# Designing a minibinder against a Paracoccaceae DNA breaking-rejoining protein

The target was a DNA breaking-rejoining protein from Paracoccaceae, possibly just one domain of it.

Target sequence: MIGDLRALAILAVAATSVSVSPGTVAAQSRTAIHFEHGNDNGAARGAITGKEYADYVLGAQKGQTMSVAIAIDSTDGDGTIYFNILPPESDNVAIFNGSTSGDFGSIKLPQSGDYTIRVYLMGNDADTRKTVHYTLSMTIM

Starting binder: MNEKEKIIIEIYIIAMSIYNKFQKRQQEKGIFDEDDLEELKEAINEFRGKAGLNTNFKKIIKKMKKLLKEDPELKEKFKKHLKQLKELHKKLQ

All structures and binding effects described here were computed rather than measured.

## 1. Variant I9Y/N20Q/R48Q

With I9Y/N20Q/R48Q, predicted binding got much worse. In the starting binder, Ile9 on helix 1 lay against target Ala69, Ile70, Ala71, Thr135 and Ser137. Binder Asn20 hydrogen-bonded to target Ser106, while binder Arg48 on helix 2 engaged the target's Ile70 backbone and Asp103. The variant could not be placed reliably, so the cause remained unclear.

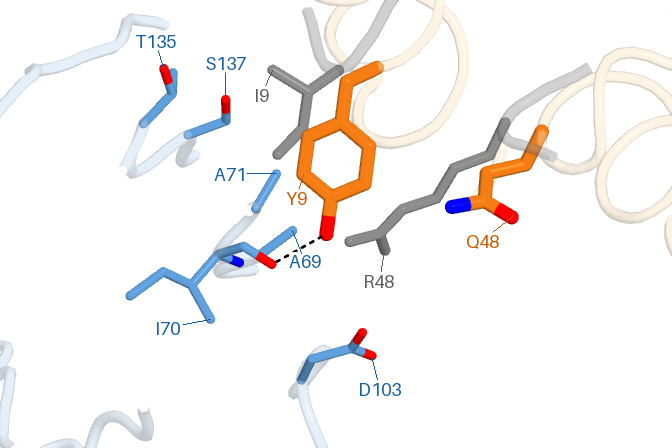
I9Y and R48Q near target Ala69, Ile70, Ala71 and Asp103, with old side chains gray, new ones orange and target residues blue. Throughout, dashed lines are the polar contacts of just the one model drawn; some don't hold up in repeat predictions, and the text doesn't count them.

## 2. Variant I13V

Predicted binding after I13V was better than that of the starting design. This helix 1 position faced the target's strands. Valine kept the contacts with target Ser67, Ser137, Met138 and Thr139, gave up Val68 and Phe104, and gained Ala69. Being one methylene shorter, it may have let the helix sit more comfortably on the sheet. This variant became the running best.

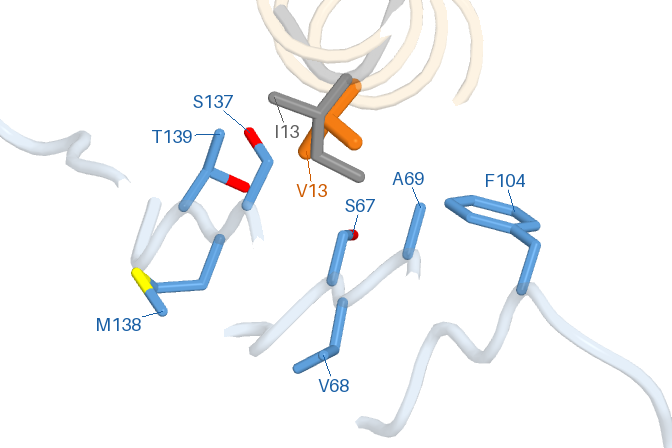
I13V with target Ser67, Ala69, Phe104 and Ser137 to Thr139.

## 3. Variant E5Q/Y12F/N45W

Incorporating E5Q/Y12F/N45W was predicted to boost affinity. Binder Trp45, on helix 2, reached target Phe104, where asparagine had made no lasting contact. Binder Phe12 kept tyrosine's contacts with target Ala69 and Phe104, and binder Gln5 now brushed target Ile72 and Asp73. Enclosing an exposed aromatic ring is a plausible source of the gain, although no change was tested alone. All three were carried forward.

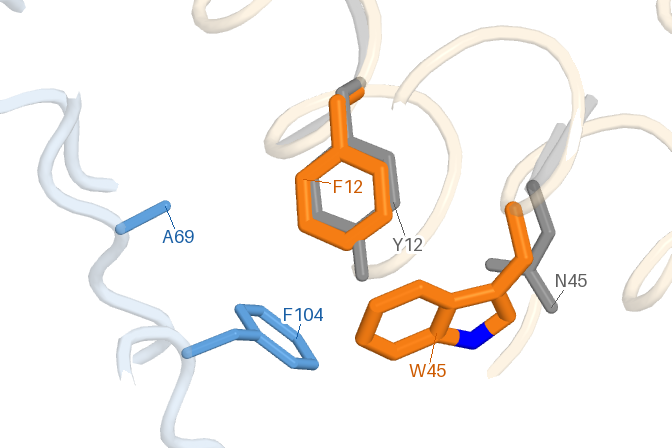
Y12F and N45W with target Ala69 and Phe104.

## 4. Variant E3Q/E10V/F78Y/K80M

The E3Q/E10V/F78Y/K80M form was predicted to grip the target far less tightly. Neutralizing binder Glu3 removed its salt bridge to target Arg45, and binder Val10 only grazed target Ala43, against which glutamate had rested. On helix 4, Tyr78 remained marginal and Met80 made no lasting contact. Binder Lys21 also lost its hydrogen bond to the target's Met141 backbone, so several losses may have added up.

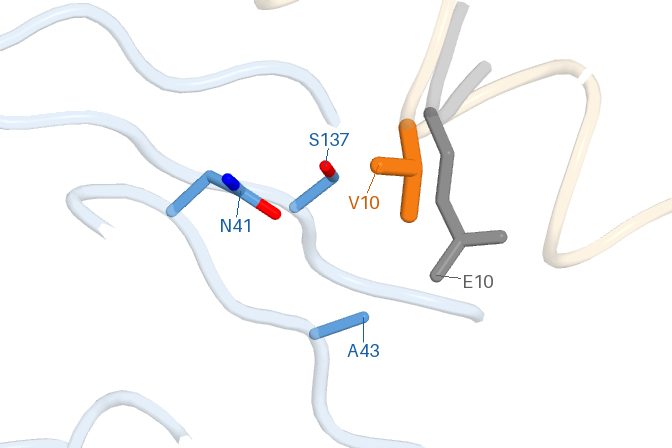
E10V with target Asn41, Ala43 and Ser137.

## 5. Variant N2L/I9G/E42K

When it came to N2L/I9G/E42K, predicted binding stayed about where it was, and the running best stood. Glycine at binder position 9 gave up the packing against target Ala69, Ile70 and Ala71. Binder Leu2 settled against target Asp73, while binder position 42 stayed off the interface. Either the Ile9 side chain contributed less than its contacts suggested, or gains elsewhere offset its removal.

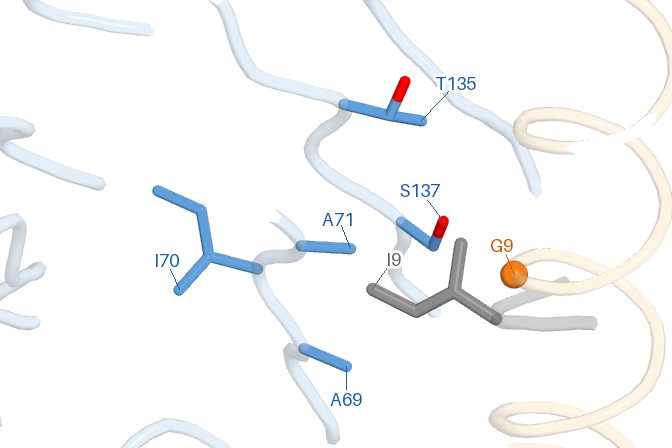
I9G with target Ala69 to Ala71, Thr135 and Ser137.

## 6. Variant E38K

Predicted binding after E38K was on par with that of the running best. Neither glutamate nor lysine at this helix 2 position made lasting contact with the target, which probably explains why reversing the charge mattered so little. The change was not kept.

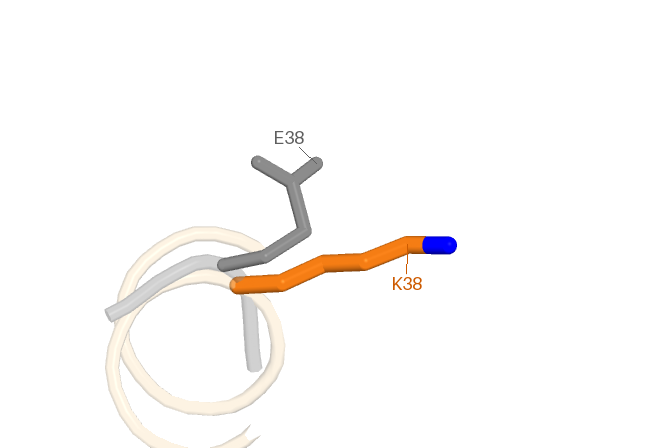
E38K, with no target residue near enough to be drawn.

## 7. Variant E3D/E10R/K21I/R48Q

Incorporating E3D/E10R/K21I/R48Q was predicted to reduce affinity. Binder Asp3 preserved the salt bridge to target Arg45, and binder Arg10 traded packing on target Ala43 for a hydrogen bond to Asn41. Binder Ile21 still touched target Met141 but could not hydrogen-bond to its backbone. Binder Gln48 lost arginine's links to target Ile70 and Asp103, and binder Trp45 left target Phe104. This loosening of helix 2 was a likely contributor.

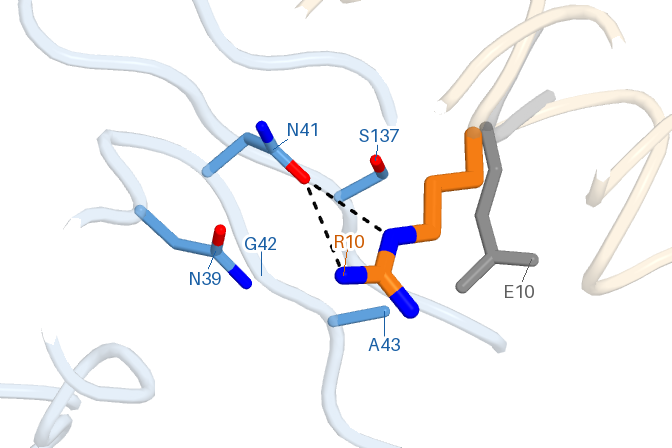
E10R with target Asn39, Asn41, Gly42, Ala43 and Ser137.

## 8. Variant E10P/M16L/N20R

The E10P/M16L/N20R form was expected to hold the target less tightly. Binder Leu16 still lay against target Phe104, but binder Arg20 lacked asparagine's hydrogen bond to target Ser106. Binder Pro10 only skimmed target Ala43. Proline has no backbone NH and may have distorted helix 1, which would fit the loosened contacts of binder Glu3, Lys6 and Ile9.

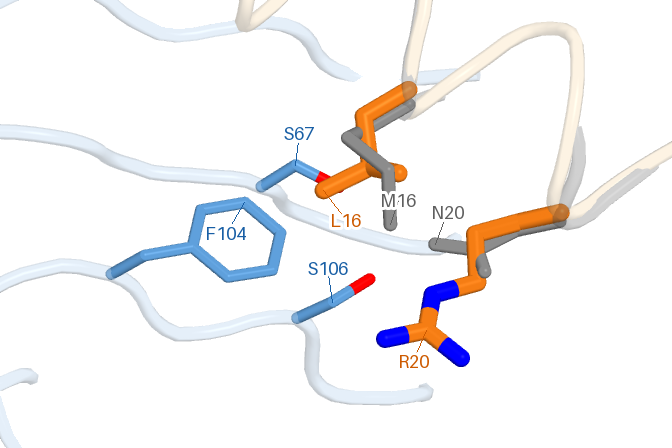
N20R and M16L with target Ser67, Phe104 and Ser106.

## 9. Variant R48Y

With R48Y, predicted binding got much worse, and this time a single change was responsible. Binder Arg48 had formed a salt bridge with target Asp103 and a hydrogen bond to the target's Ile70 backbone. Uncharged tyrosine merely brushed these residues. As with glutamine here, binder Trp45 came away from target Phe104, suggesting that the arginine also helped hold helix 2 in place.

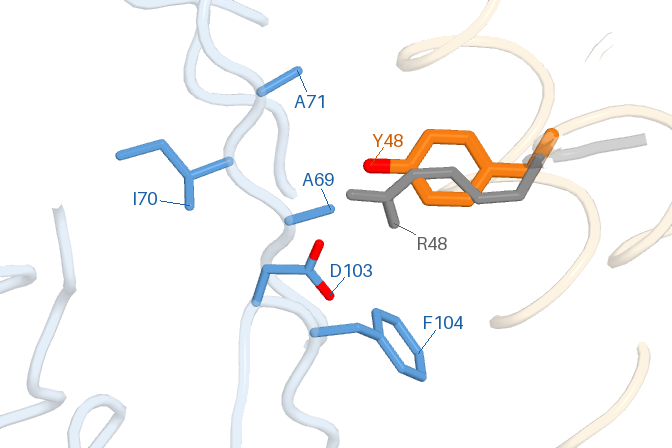
R48Y with target Ala69 to Ala71, Asp103 and Phe104.

## 10. Variant E10L/S17G/K24E

Predicted binding after E10L/S17G/K24E was better than that of the running best. Binder Leu10 packed against target Asn41 and Gly42 instead of Ala43, and binder Glu24 formed a salt bridge with target Lys108, which lysine could not do. Binder Gly17 gave up serine's hydrogen bond to target Thr139, yet new contacts appeared at binder Ile9, Val13 and Ile18, perhaps because the helix could lie closer. The changes were adopted together, their separate shares unknown.

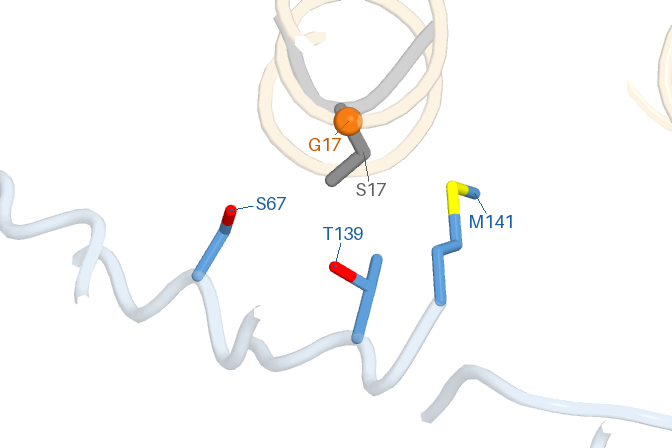
S17G with target Ser67, Thr139 and Met141.

## 11. Variant N2Y/V13L/I14R

Incorporating N2Y/V13L/I14R was predicted to reduce affinity sharply. Binder Tyr2 remained peripheral, and binder Arg14 exchanged packing on target Asn41 for a salt bridge to Asp40. Binder Leu13 kept valine's contacts and added target Phe104. However, binder Gln5 lost the hydrogen bonds it had by then formed with target Ile72 and Asp73. Extra bulk at position 13 may have displaced the helix.

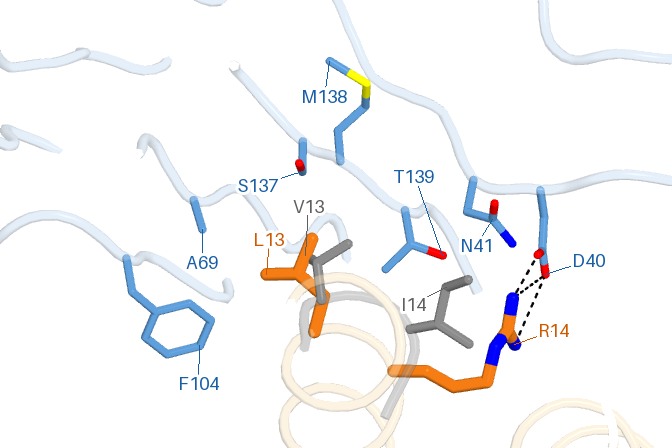
V13L and I14R with target Asp40, Asn41, Ala69, Phe104 and Ser137 to Thr139.

## 12. Variant L10E/V13I/Q84L

The L10E/V13I/Q84L form was predicted to grip the target much less tightly. Binder Glu10 replaced leucine's packing with a hydrogen bond to target Asn41, while Leu84, on binder helix 4, lost glutamine's hydrogen bond to that residue. Binder Ile13 reached target Phe104, and binder Gln5 again lost its hydrogen bonds. This fitted a preference for valine at position 13, though the other changes may have shared the cost.

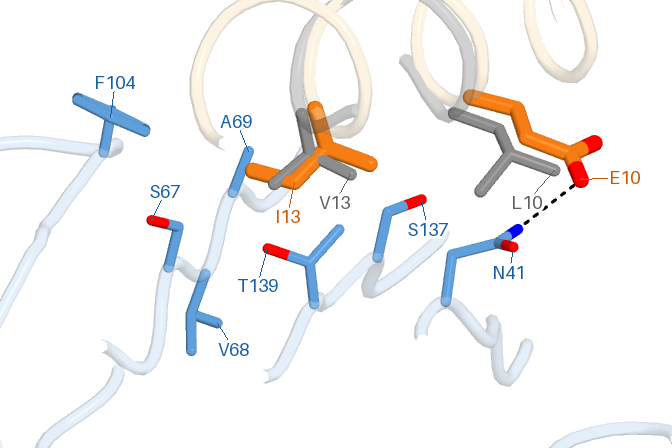
V13I and L10E with target Asn41, Ser67 to Ala69, Phe104, Ser137 and Thr139.

## 13. Variant N2P/F22L/H81D

As for N2P/F22L/H81D, predicted binding stayed roughly the same, and the changes were not kept. Binder Asp81 replaced histidine's hydrogen bond to target Asp40 with a close approach of like charges. Binder Pro2 and Phe78 gained packing on target Arg45 and Met141, respectively, while binder position 22 stayed off the interface. Those gains may have compensated, or the histidine may have mattered little.

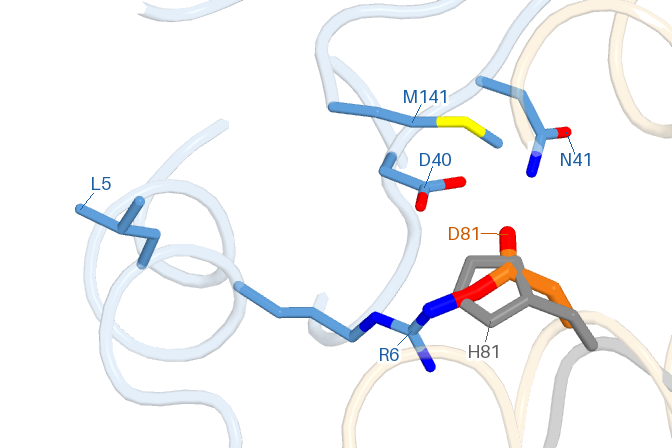
H81D with target Asp40, Asn41 and Met141.

## 14. Variant Q5T/F12M/K77D

Predicted binding after Q5T/F12M/K77D was far worse than that of the running best. Binder Gln5 had rested on target Ala71 and hydrogen-bonded to the target's Ile72 backbone and Asp73, which threonine seemed too short to do. Binder Met12 kept target Phe104 but lost Ala69, and binder position 77 had no lasting contact either way. The two helix 1 changes were therefore the likelier causes.

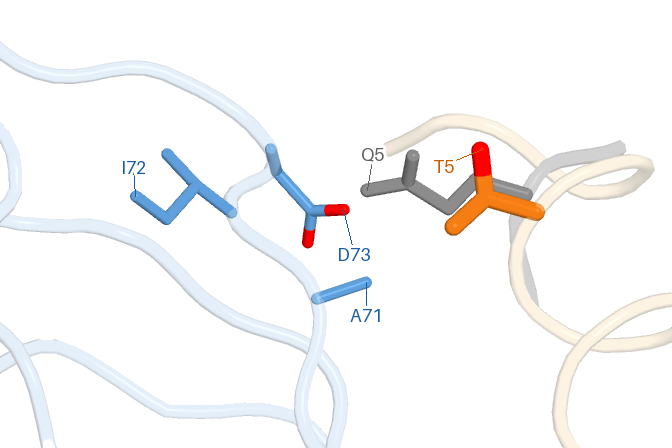
Q5T with target Ala71, Ile72 and Asp73.

## 15. Variant N2L/K6T/I9G/M64L

Incorporating N2L/K6T/I9G/M64L was predicted to boost affinity, and it became the running best. Binder Thr6 only grazed target Ala43, Arg45 and Thr135, where lysine had packed, and binder Gly9 shed most of isoleucine's contact. Binder Leu2 and Leu64 had no lasting partners. Meanwhile, binder Leu10 gained target Ala43, and binder Arg48 bonded to the target's Asp103 backbone. Smaller side chains may have improved the seating, and removing a lysine near target Arg45 may have eased repulsion, but the contacts did not fully explain the gain.

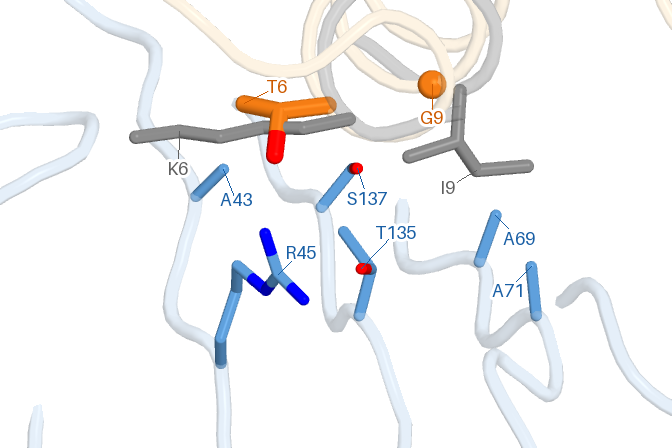
K6T and I9G with target Ala43, Arg45, Ala69, Ala71, Thr135 and Ser137.

## 16. Variant L10A/I14K/Q84L

The L10A/I14K/Q84L form was expected to hold the target far less tightly. Binder Ala10 gained a backbone hydrogen bond to target Asn41 but lost leucine's packing on Gly42 and Ala43. Binder Lys14, replacing isoleucine's packing on target Asn41, formed a hydrogen bond there and a salt bridge to Asp40. Binder Leu84 lost its hold on target Asn41, and binder His81 left target Asp40. The new polar links apparently did not make up for these losses.

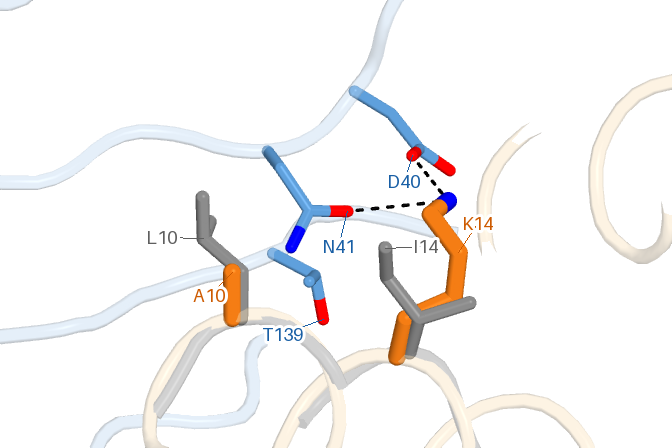
I14K and L10A with target Asp40, Asn41 and Thr139, the old binder laid onto the new pose.

## The overall best design

Variant 15 was the overall best, with a confidently modelled interface and far better predicted binding than the start. It accumulated I13V, E5Q/Y12F/N45W, E10L/S17G/K24E and N2L/K6T/I9G/M64L.

Final binder: MLEKQTIIGLIFVIAMGIYNKFQERQQEKGIFDEDDLEELKEAIWEFRGKAGLNTNFKKIIKKLKKLLKEDPELKEKFKKHLKQLKELHKKLQ

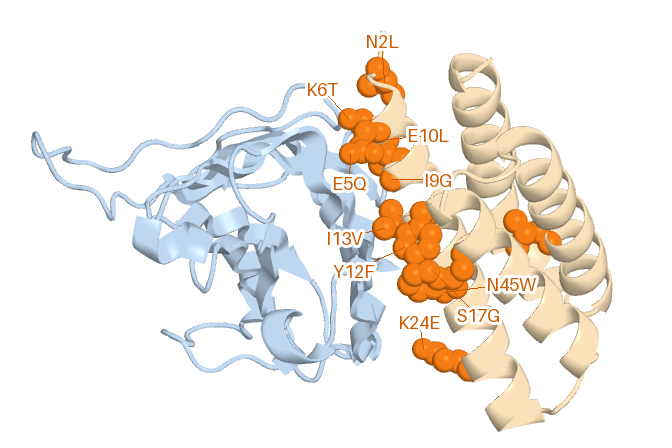
The final complex, with the target pale blue, the binder pale orange and side chains that differ from the start as orange spheres.

## What this target wants from a binder

The predictions favored a helix with small residues facing the target's strands. The clearest single-change evidence supported binder Val13, over target Ala69 and Ser137 to Thr139, and binder Arg48, at target Asp103 and the Ile70 backbone. Binder Thr6, Gly9 and Gly17 fitted this picture, although each arrived with other changes.

Around that center, the predictions favored nonpolar packing: binder Phe12, Met16 and Trp45 around target Phe104, and binder Leu10 and Ile14 along target Asn41 to Ala43. Neutral hydrogen-bonding side chains lined the edges, with binder Gln5 at target Ile72 and Asp73, Asn20 at target Ser106, and Gln84 at target Asn41. Binder Glu24, first paired with target Lys108, ended up hydrogen-bonded to target Thr65.

The predictions argued most directly against replacing binder Arg48 or enlarging Val13. Variants with a bulky ring at binder position 9, proline at 10, a positive charge at 14, a shorter side chain at 5 or leucine at 84 also fared poorly, though always alongside other changes.